# Nanobody substitutions against a Glycocaulis single-stranded DNA-binding protein

The starting design was a 112-residue nanobody directed at the single-stranded DNA-binding protein of Glycocaulis.

Target sequence: MNRFDITGNLGQNAVIREIGRADGSFTEVAFISIASNVYGGKDRQGQPIYNVSWYDVATFRKDLISFLKKNGKKGAMLQISGEMDSERVQADGKYLTVTRFRVGQTGFMQLLRPGSDDSADERQSSTEQRPAFASDTLDDDLPF

Starting nanobody: EVQLVESGGGLVQAGGSLRLSCVASGIGANTDFMAWYRQPPGNERDWVATIFWGDVDYADSVKGRFTVSRDNAKNTLYLQMNSLEPEDTATYYCWDIRRDIWGQGTLVTVSS

Computed backbone of the complex, before any changes:
């Protein structure tokens, strides 16, 4: 078993799609794109540098899809736990390994801070105004 | 923006084979979550197959005859169609599920 944990902000609203199944039924799938800030050292002035990494995450779980329909707005800060898949892809006689992020039976999602649409004001915590970066769900918004 | 272009359609006799291609291009393009649909003349689009990462599901009418594969380095999705029947005559479309983007389609005509 492998696992990943990502805390970060959605780059866009969650995308929900219906797809066909072999038995003629339909199922839903949700896709999110989440940005995680990772400490990358300091610049020449000693200021912290944060690198942003983007992750595409998918889930078929009905409870998480319902959660994302309600909470999966652009800018929302989520904590996500799930499983990684890898796939070997052949091109021109070479193999590349591609890693995929999935939230399955043993994963979870948690809302740390609500998001807003492009026209809404919203934002970072009001009491401790901090830059968006990876942080703990149950802690305040303090930087590393 | 992602764009999809299908190719490989044409006229083939019953029992024959064709391989369709769907090339995804543009920033962020990939073939991780794709589907093949087909639209017979005068009818609605019917689901053919879905690829979700490495997992493929097929409609019962094509299972065993059609095979989906992909080449991630080329962002290309393939549909290998064997043992073709006149009922397989349709315009075949690929669909980027996540982005809800369709290709223009490629016509397959199976003559008896």
């Amino acid at each position: 078993m492998n696992r990943f944990d990502i805390t970060g902000n959605l780059g866009q609203n969650a995308v929900i799609r219906e797809i066909g199944r072999a038995d003629g039924s339909f199922t839903e799938v949700a896709f999110i794109s989440i940005a995680s800030n990772v400490y990358g050292g300091k610049d020449r002035q000693g200021q912290p540098i944060y690198n942003v990494s983007w992750y595409d995450v998918a889930t078929f779980r009905k409870d998480l899809i319902s959660f994302l329909k309600k909470n999966g707005k652009k800018g929302a800060m989520l904590q996500i736990s799930g499983e990684m898949d890898s796939e070997r892809v052949q091109a021109d006689g070479k193999y590349l390994t591609v890693t995929r992020f999935r939230v399955g039976q043993t994963g979870f999602m948690q809302l740390l801070r609500p998001g807003s649409d492009d026209s809404a004001d919203e934002r970072q915590s009001s009491t401790e105004q901090r830059p968006a970066f990876a942080s703990d769900t149950l802690d305040d918004d303090l930087p590393f | 923006e992602v764009q999809l272009v299908e190719s490989g359609g044409g006229l083939v006799q019953a029992g024959g084979s064709l391989r369709l291609s769907c090339v995804a291009s543009g920033i962020g393009a990939n073939t991780d979550f794709m589907a093949w649909y087909r639209q017979p003349p005068g009818n609605e689009r019917d689901w053919v197959a879905t690829i979700f990462w490495g997992d493929v599901d097929y409609a019962d009418s094509v299972k065993g005859r059609f095979t989906v594969s992909r080449d991630n380095a080329k962002n290309t999705l393939y549909l290998q169609m064997n043992s073709l029947e006149p009922e397989d005559t349709a315009t075949y479309y690929c669909w980027d599920i996540r982005r809800d983007i369709w290709g223009q389609g490629t016509l397959v005509t199976v003559s008896s």

All structures and binding outcomes here were computed by prediction, not measured. Numbering is sequential along each chain, without an antibody scheme.

The nanobody sat mainly on the target's strands. Phe52 in CDR2 lay against target Val29, Phe31, Ala58 and Phe60, with binder Trp53 alongside. In CDR3, Ile97 and Arg98 made backbone hydrogen bonds to target Arg17, and binder Arg98 formed a salt bridge with target Asp56. Framework residues extended the interface. Each mutant was made from, and compared with, the best design so far, called the template.

## 1. Phe52Gly, Trp53Asp, Asp55Ile

With Phe52Gly, Trp53Asp and Asp55Ile, the nanobody was predicted to bind more weakly. The pose shifted, and Gly52 kept none of the ring's hydrophobic contacts. Asp53 paired with target Arg102 but approached the like charge of target Asp85, while Ile55 reached target Phe60. Removing both aromatics plausibly cost more than these contacts returned.

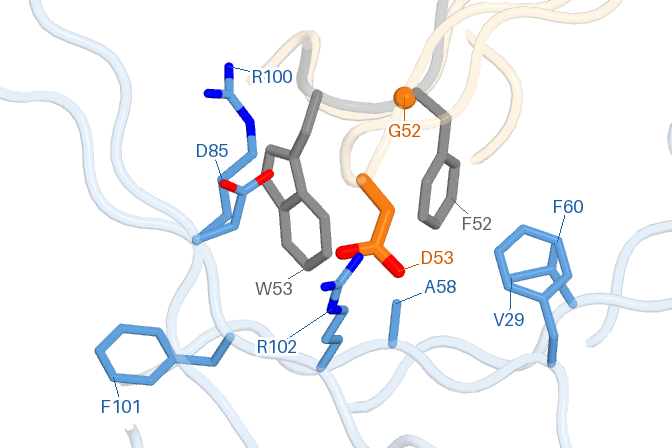
Trp53Asp and Phe52Gly near target Phe60, Asp85 and Arg102, with old side chains gray, new ones orange and target residues blue. In every panel, a dashed line is a polar contact in that particular model; a bond that most other predictions lack is treated as absent in the text.

## 2. Phe52Leu

Phe52Leu was predicted to bind more tightly and became the template. In a shifted pose, leucine kept target Phe60 and traded target Val29, Phe31 and Ala58 for Ile19. Framework Asn72 gained a hydrogen bond to target Glu87, so the benefit may have come from reseating the whole binder.

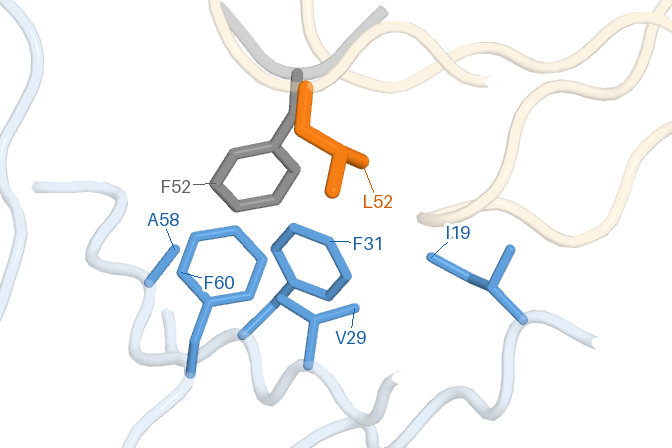
Phe52Leu with target Ile19, Phe31 and Phe60.

## 3. Phe33Trp, Thr50Gly, Gly54Ser, Arg98Met

Much weaker binding was predicted for Phe33Trp, Thr50Gly, Gly54Ser and Arg98Met together. Trp33 covered more hydrophobic surface, and Ser54 made no lasting contact. Gly50 lost target Ile19, and Met98 lost the salt bridge to target Asp56. Either loss could have outweighed the larger ring.

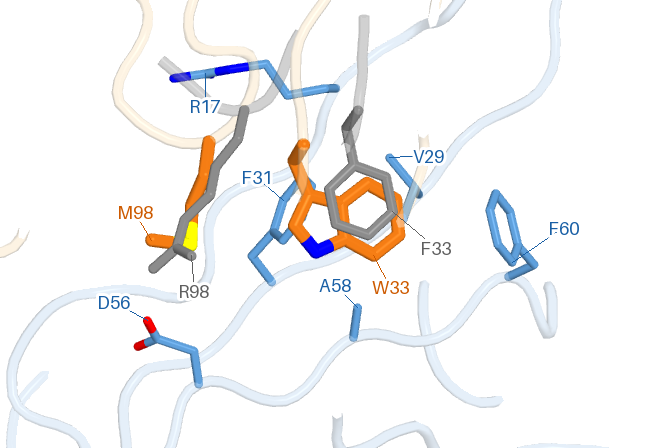
Arg98Met and Phe33Trp with target Phe31, Asp56 and Phe60.

## 4. Trp53Tyr

The Trp53Tyr mutant was predicted to bind more weakly. Tyrosine stayed against target Arg100 and Arg102 but no longer reached target Ala58 or Phe60. In this template, tryptophan's larger ring apparently spanned the two patches better.

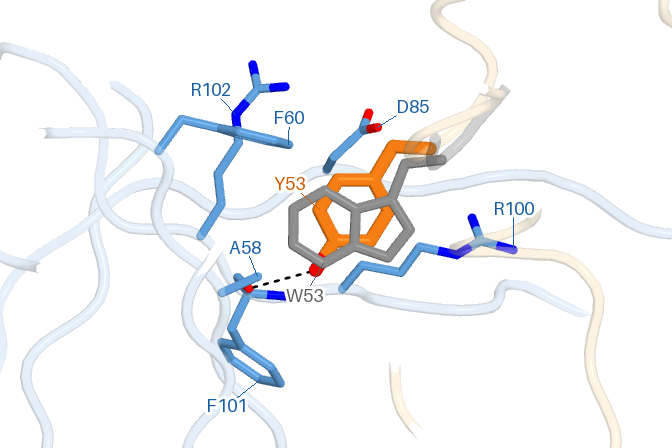
Trp53Tyr with target Ala58, Phe60, Arg100 and Arg102.

## 5. Arg99Phe

Arg99Phe weakened predicted binding. Both side chains only grazed target Arg17, so the contacts offered no clear explanation.

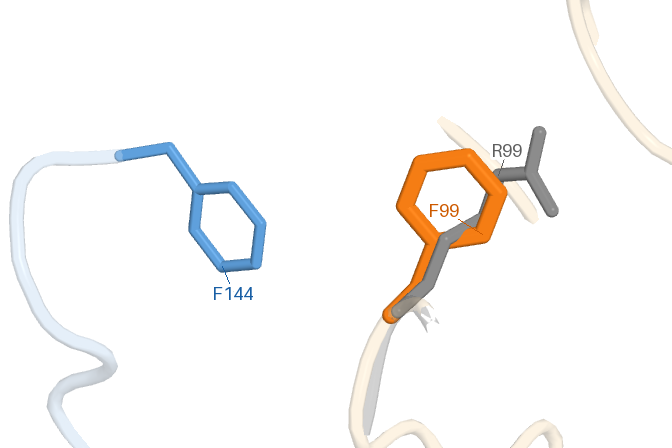
Arg99Phe with target Phe144, the old binder overlaid on the new pose.

## 6. Leu52Phe, Trp53Tyr, Ile97Tyr

Combining Leu52Phe, Trp53Tyr and Ile97Tyr gave tighter predicted binding and a new template. The pose moved: Phe52 met target Phe31, Ala58, Phe60 and Arg102, Tyr53 kept target Arg100, and Tyr97 covered target Ile19 and Phe31. Binder Thr50 gained a hydrogen bond to the backbone of target Gly20. The first two substitutions had each been less favorable in other settings, suggesting that Tyr97 or the combination mattered.

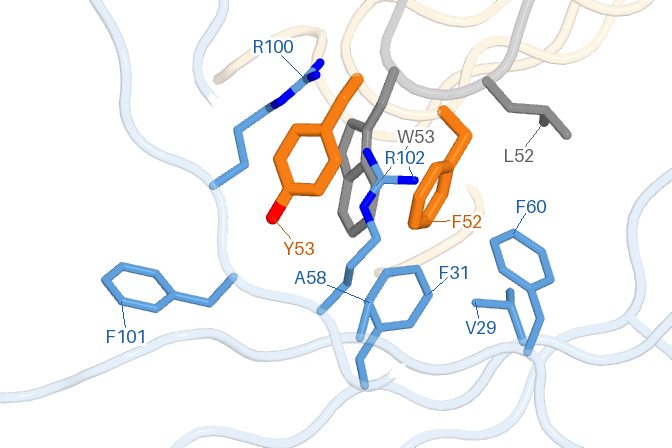
Trp53Tyr and Leu52Phe with target Phe31, Phe60 and Arg100.

## 7. Tyr97Glu

Tyr97Glu was predicted to bind far more weakly. The backbone bond to target Arg17 survived, but contact with target Phe31 disappeared. A carboxylate probably suited the hydrophobic surface around target Ile19 poorly.

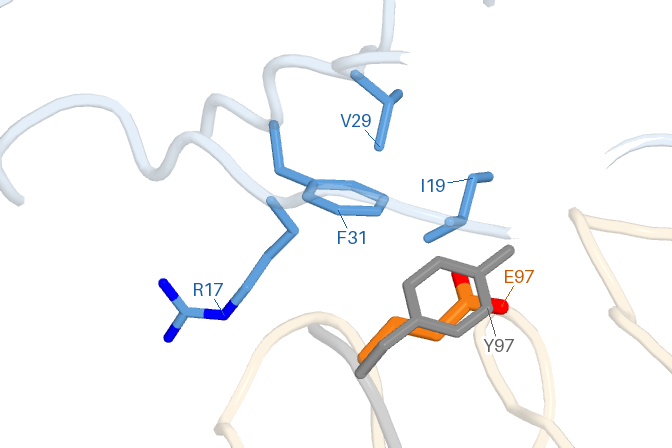
Tyr97Glu with target Arg17, Ile19 and Phe31.

## 8. Phe52Tyr, Tyr58Met, Asp100Phe

Predicted binding fell sharply with Phe52Tyr, Tyr58Met and Asp100Phe. Previously, binder Phe52 had covered the patch around target Phe60, binder Tyr58 had brushed target Ala22, and binder Asp100 had touched target Arg17. The mutant could not be placed reliably, leaving the cause unresolved.

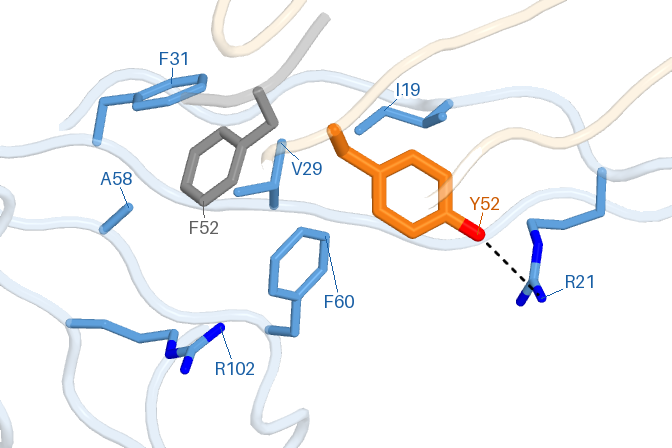
Phe52Tyr with target Phe31, Ala58 and Phe60.

## 9. Tyr97Phe

Tyr97Phe left predicted binding about the same, and the template kept tyrosine. Phenylalanine preserved the contacts with target Ile19 and Phe31 and the backbone bond to target Arg17. The ring therefore seemed to matter more than the hydroxyl.

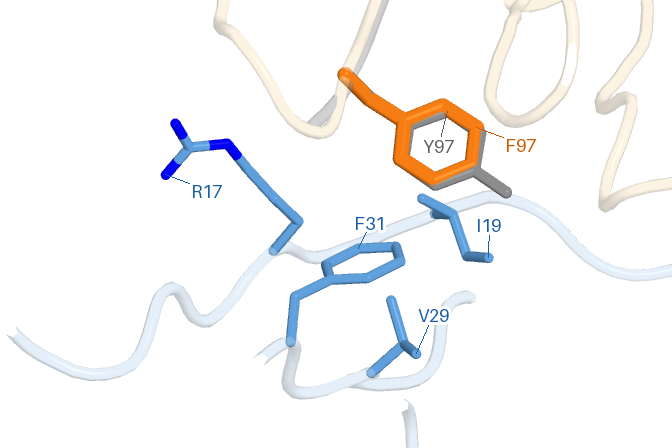
Tyr97Phe with target Arg17, Ile19 and Phe31.

## 10. Tyr53Trp, Asp55Gly, Asp100Ile

The mutant carrying Tyr53Trp, Asp55Gly and Asp100Ile was predicted to bind much more weakly. Its pose was too uncertain to interpret. It lacked the ring that had touched target Arg100 and two acidic side chains, one salt-bridged to target Arg102 and the other beside target Arg17. Losing these acids may have hurt, though neither was tested alone.

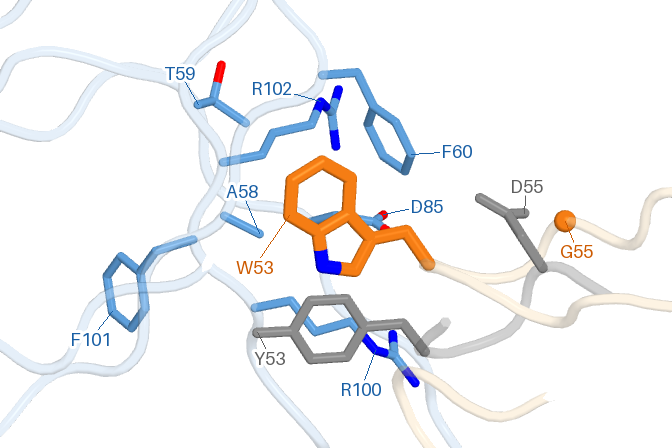
Tyr53Trp and Asp55Gly with target Arg100 and Arg102.

## 11. Asp57Gln

Asp57Gln tightened predicted binding and was carried forward. Aspartate's salt bridge to target Arg21 gave way to hydrogen bonds with the backbones of target Ala22 and Pro143. Binder Gln57, Thr50 and Phe52 all now touched the target's terminal Phe144. The longer amide, able to donate as well as accept hydrogen bonds, appeared to help secure the target's tail.

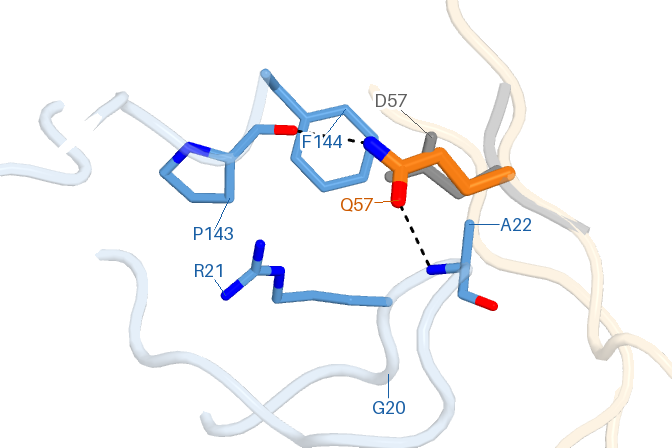
Asp57Gln with target Arg21, Ala22, Pro143 and Phe144.

## 12. Asp32Asn

Predicted binding was essentially unchanged by Asp32Asn, which was not kept. Neither side chain at this CDR1 position contacted the target consistently, and a new backbone bond from binder Gly54 to target Glu87 brought no evident benefit.

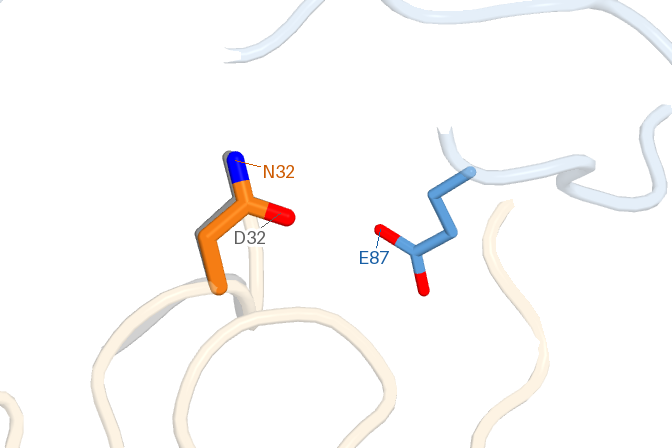
Asp32Asn with target Glu87.

## 13. Asp32Tyr, Gln57Glu, Tyr97Phe, Arg98Leu

Together, Asp32Tyr, Gln57Glu, Tyr97Phe and Arg98Leu were predicted to weaken binding greatly. Tyr32 reached target Val98, and Phe97 kept tyrosine's contacts. Glu57 paired with target Arg21 but released target Pro143 and Phe144, while Leu98 gained target Val15 at the expense of the salt bridge to target Asp56. Those losses were the likelier causes.

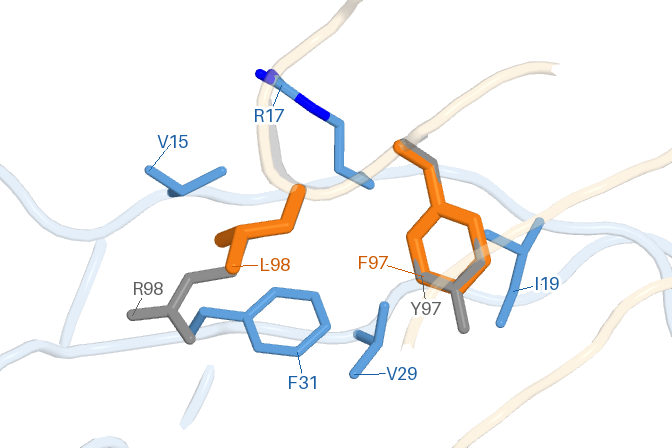
Tyr97Phe and Arg98Leu with target Val15, Arg17 and Phe31, the old binder overlaid on the new pose.

## 14. Gln57Glu

On its own, Gln57Glu was predicted to bind more weakly. Glutamate formed a salt bridge with target Arg21 and still touched target Phe144, but lost the hydrogen bond to target Pro143. Since it matched glutamine in length, the amide's ability to donate to a backbone carbonyl probably made the difference.

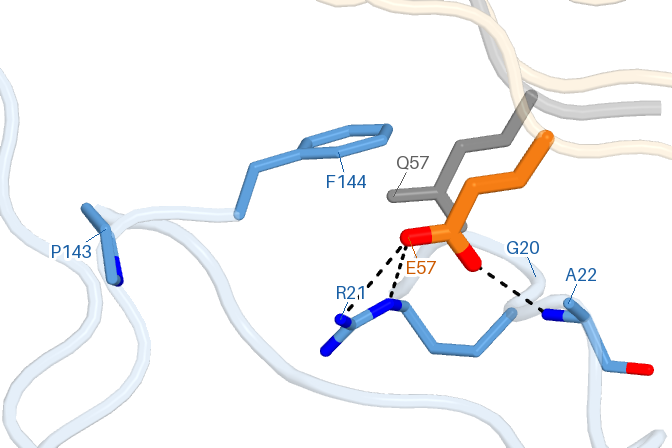
Gln57Glu with target Arg21, Pro143 and Phe144.

## 15. Phe52Met, Tyr97Trp, Arg98Met, Arg99Glu

Far weaker binding was predicted for Phe52Met, Tyr97Trp, Arg98Met and Arg99Glu. No dependable pose emerged. The substitutions altered both rings touching target Phe31, removed the partner of target Asp56 and reversed a peripheral charge, so their effects could not be separated.

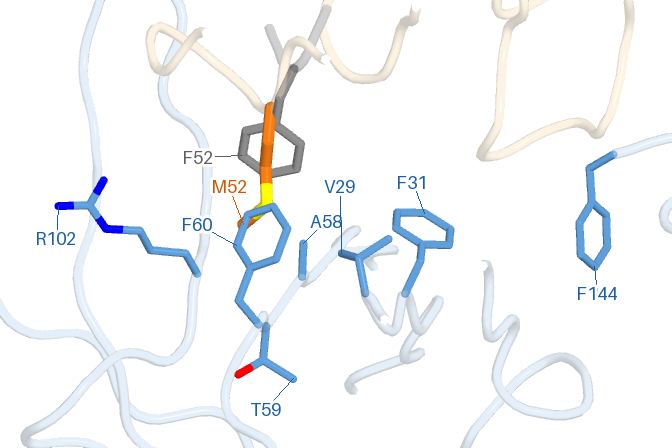
Phe52Met with target Phe31, Phe60 and Phe144.

## 16. Thr31Ile, Asp32Asn, Phe52Tyr, Arg98Lys

With Thr31Ile, Asp32Asn, Phe52Tyr and Arg98Lys, the nanobody was predicted to bind more tightly and became the template. Ile31 and Asn32 made no persistent contacts. Tyr52 lost target Phe31 but held target Ala58, Phe60 and Phe144, and Lys98 preserved the salt bridge to target Asp56. Binder Asp55 also paired with target Arg100. No single substitution could be credited, but Tyr52 was evidently acceptable here, despite mutant 8.

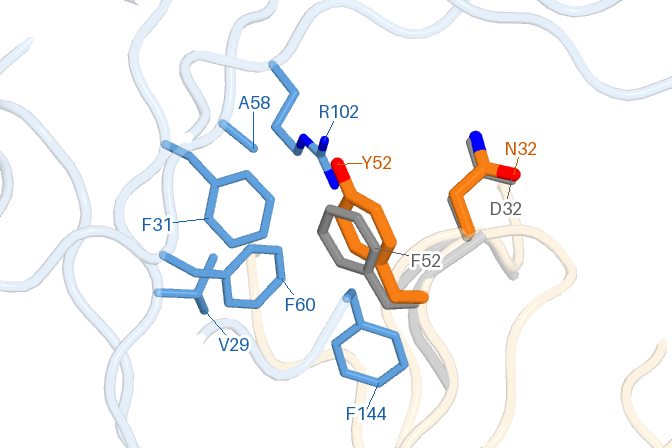
Phe52Tyr and Asp32Asn with target Ala58, Phe60 and Phe144.

## 17. Thr50Val

Thr50Val led to weaker predicted binding. Similarly shaped valine still touched target Ile19 and Phe144, but lacked the hydroxyl that had bonded to the backbone of target Gly20. That bond probably accounted for threonine's advantage.

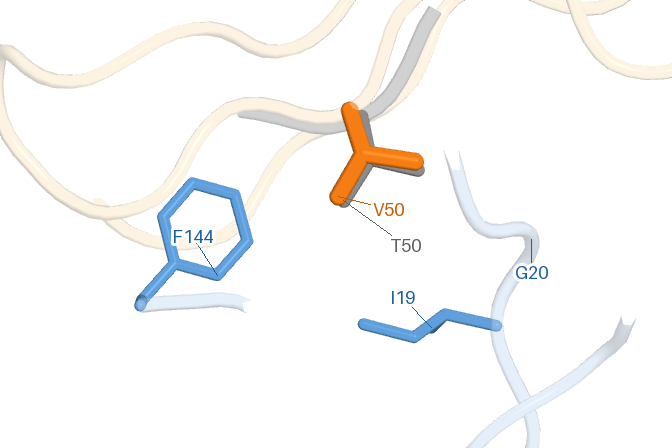
Thr50Val with target Ile19, Gly20 and Phe144.

## 18. Tyr52Arg

The Tyr52Arg mutant was predicted to bind much more weakly. Arginine kept target Phe60 but lost target Ala58 and Phe144, and binder Thr50 also lost that terminal ring. A positive charge likely fitted poorly on a hydrophobic patch bordered by target arginines.

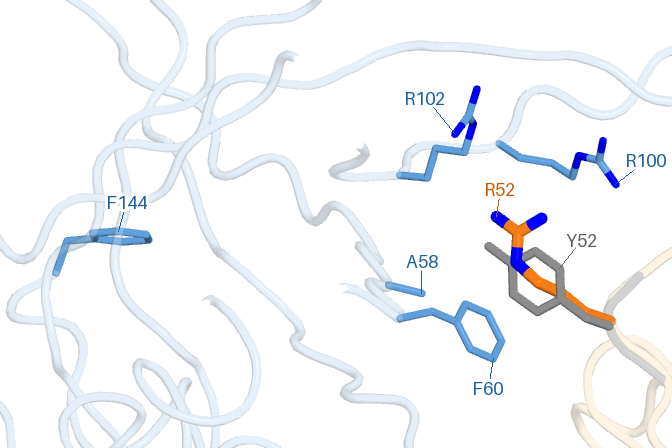
Tyr52Arg with target Ala58, Phe60, Arg102 and Phe144.

## The final design and what the target favors

Mutant 16 was the best overall, predicted to bind far more tightly than the start and with a confidently modelled interface. It carried Thr31Ile, Asp32Asn, Phe52Tyr, Trp53Tyr, Asp57Gln, Ile97Tyr and Arg98Lys.

Final nanobody: EVQLVESGGGLVQAGGSLRLSCVASGIGANINFMAWYRQPPGNERDWVATIYYGDVQYADSVKGRFTVSRDNAKNTLYLQMNSLEPEDTATYYCWDYKRDIWGQGTLVTVSS

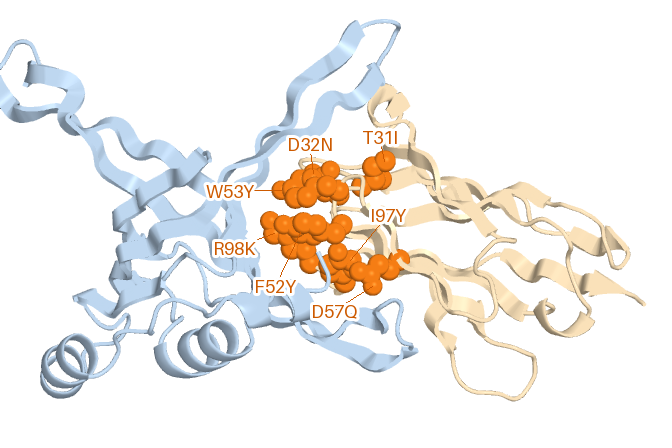
The final complex, with the target pale blue, the binder pale orange and side chains that differ from the start as orange spheres.

The predictions favored hydrophobic cover for the target's strands. Binder position 97 suited tyrosine or phenylalanine over target Ile19 and Phe31. Position 52 suited leucine, phenylalanine or tyrosine against target Phe60, depending on its neighbors, and position 53 suited an aromatic ring beside target Arg100.

Around this core, they favored specific polar partners: the binder's Thr50 hydroxyl for the backbone of target Gly20, and its Gln57 amide for the backbones of target Ala22 and Pro143. A positive residue at binder 98, facing target Asp56, and aspartates at binder 55 and 100 also seemed worth keeping, although that evidence came only from combined substitutions.

The predictions argued against arginine at binder 52, glutamate at 97, an acid at 57, valine at 50 and phenylalanine at 99. Above all, they favored keeping charge off the hydrophobic core and preserving hydrogen bonds to the target's backbone, even when a salt bridge was available instead.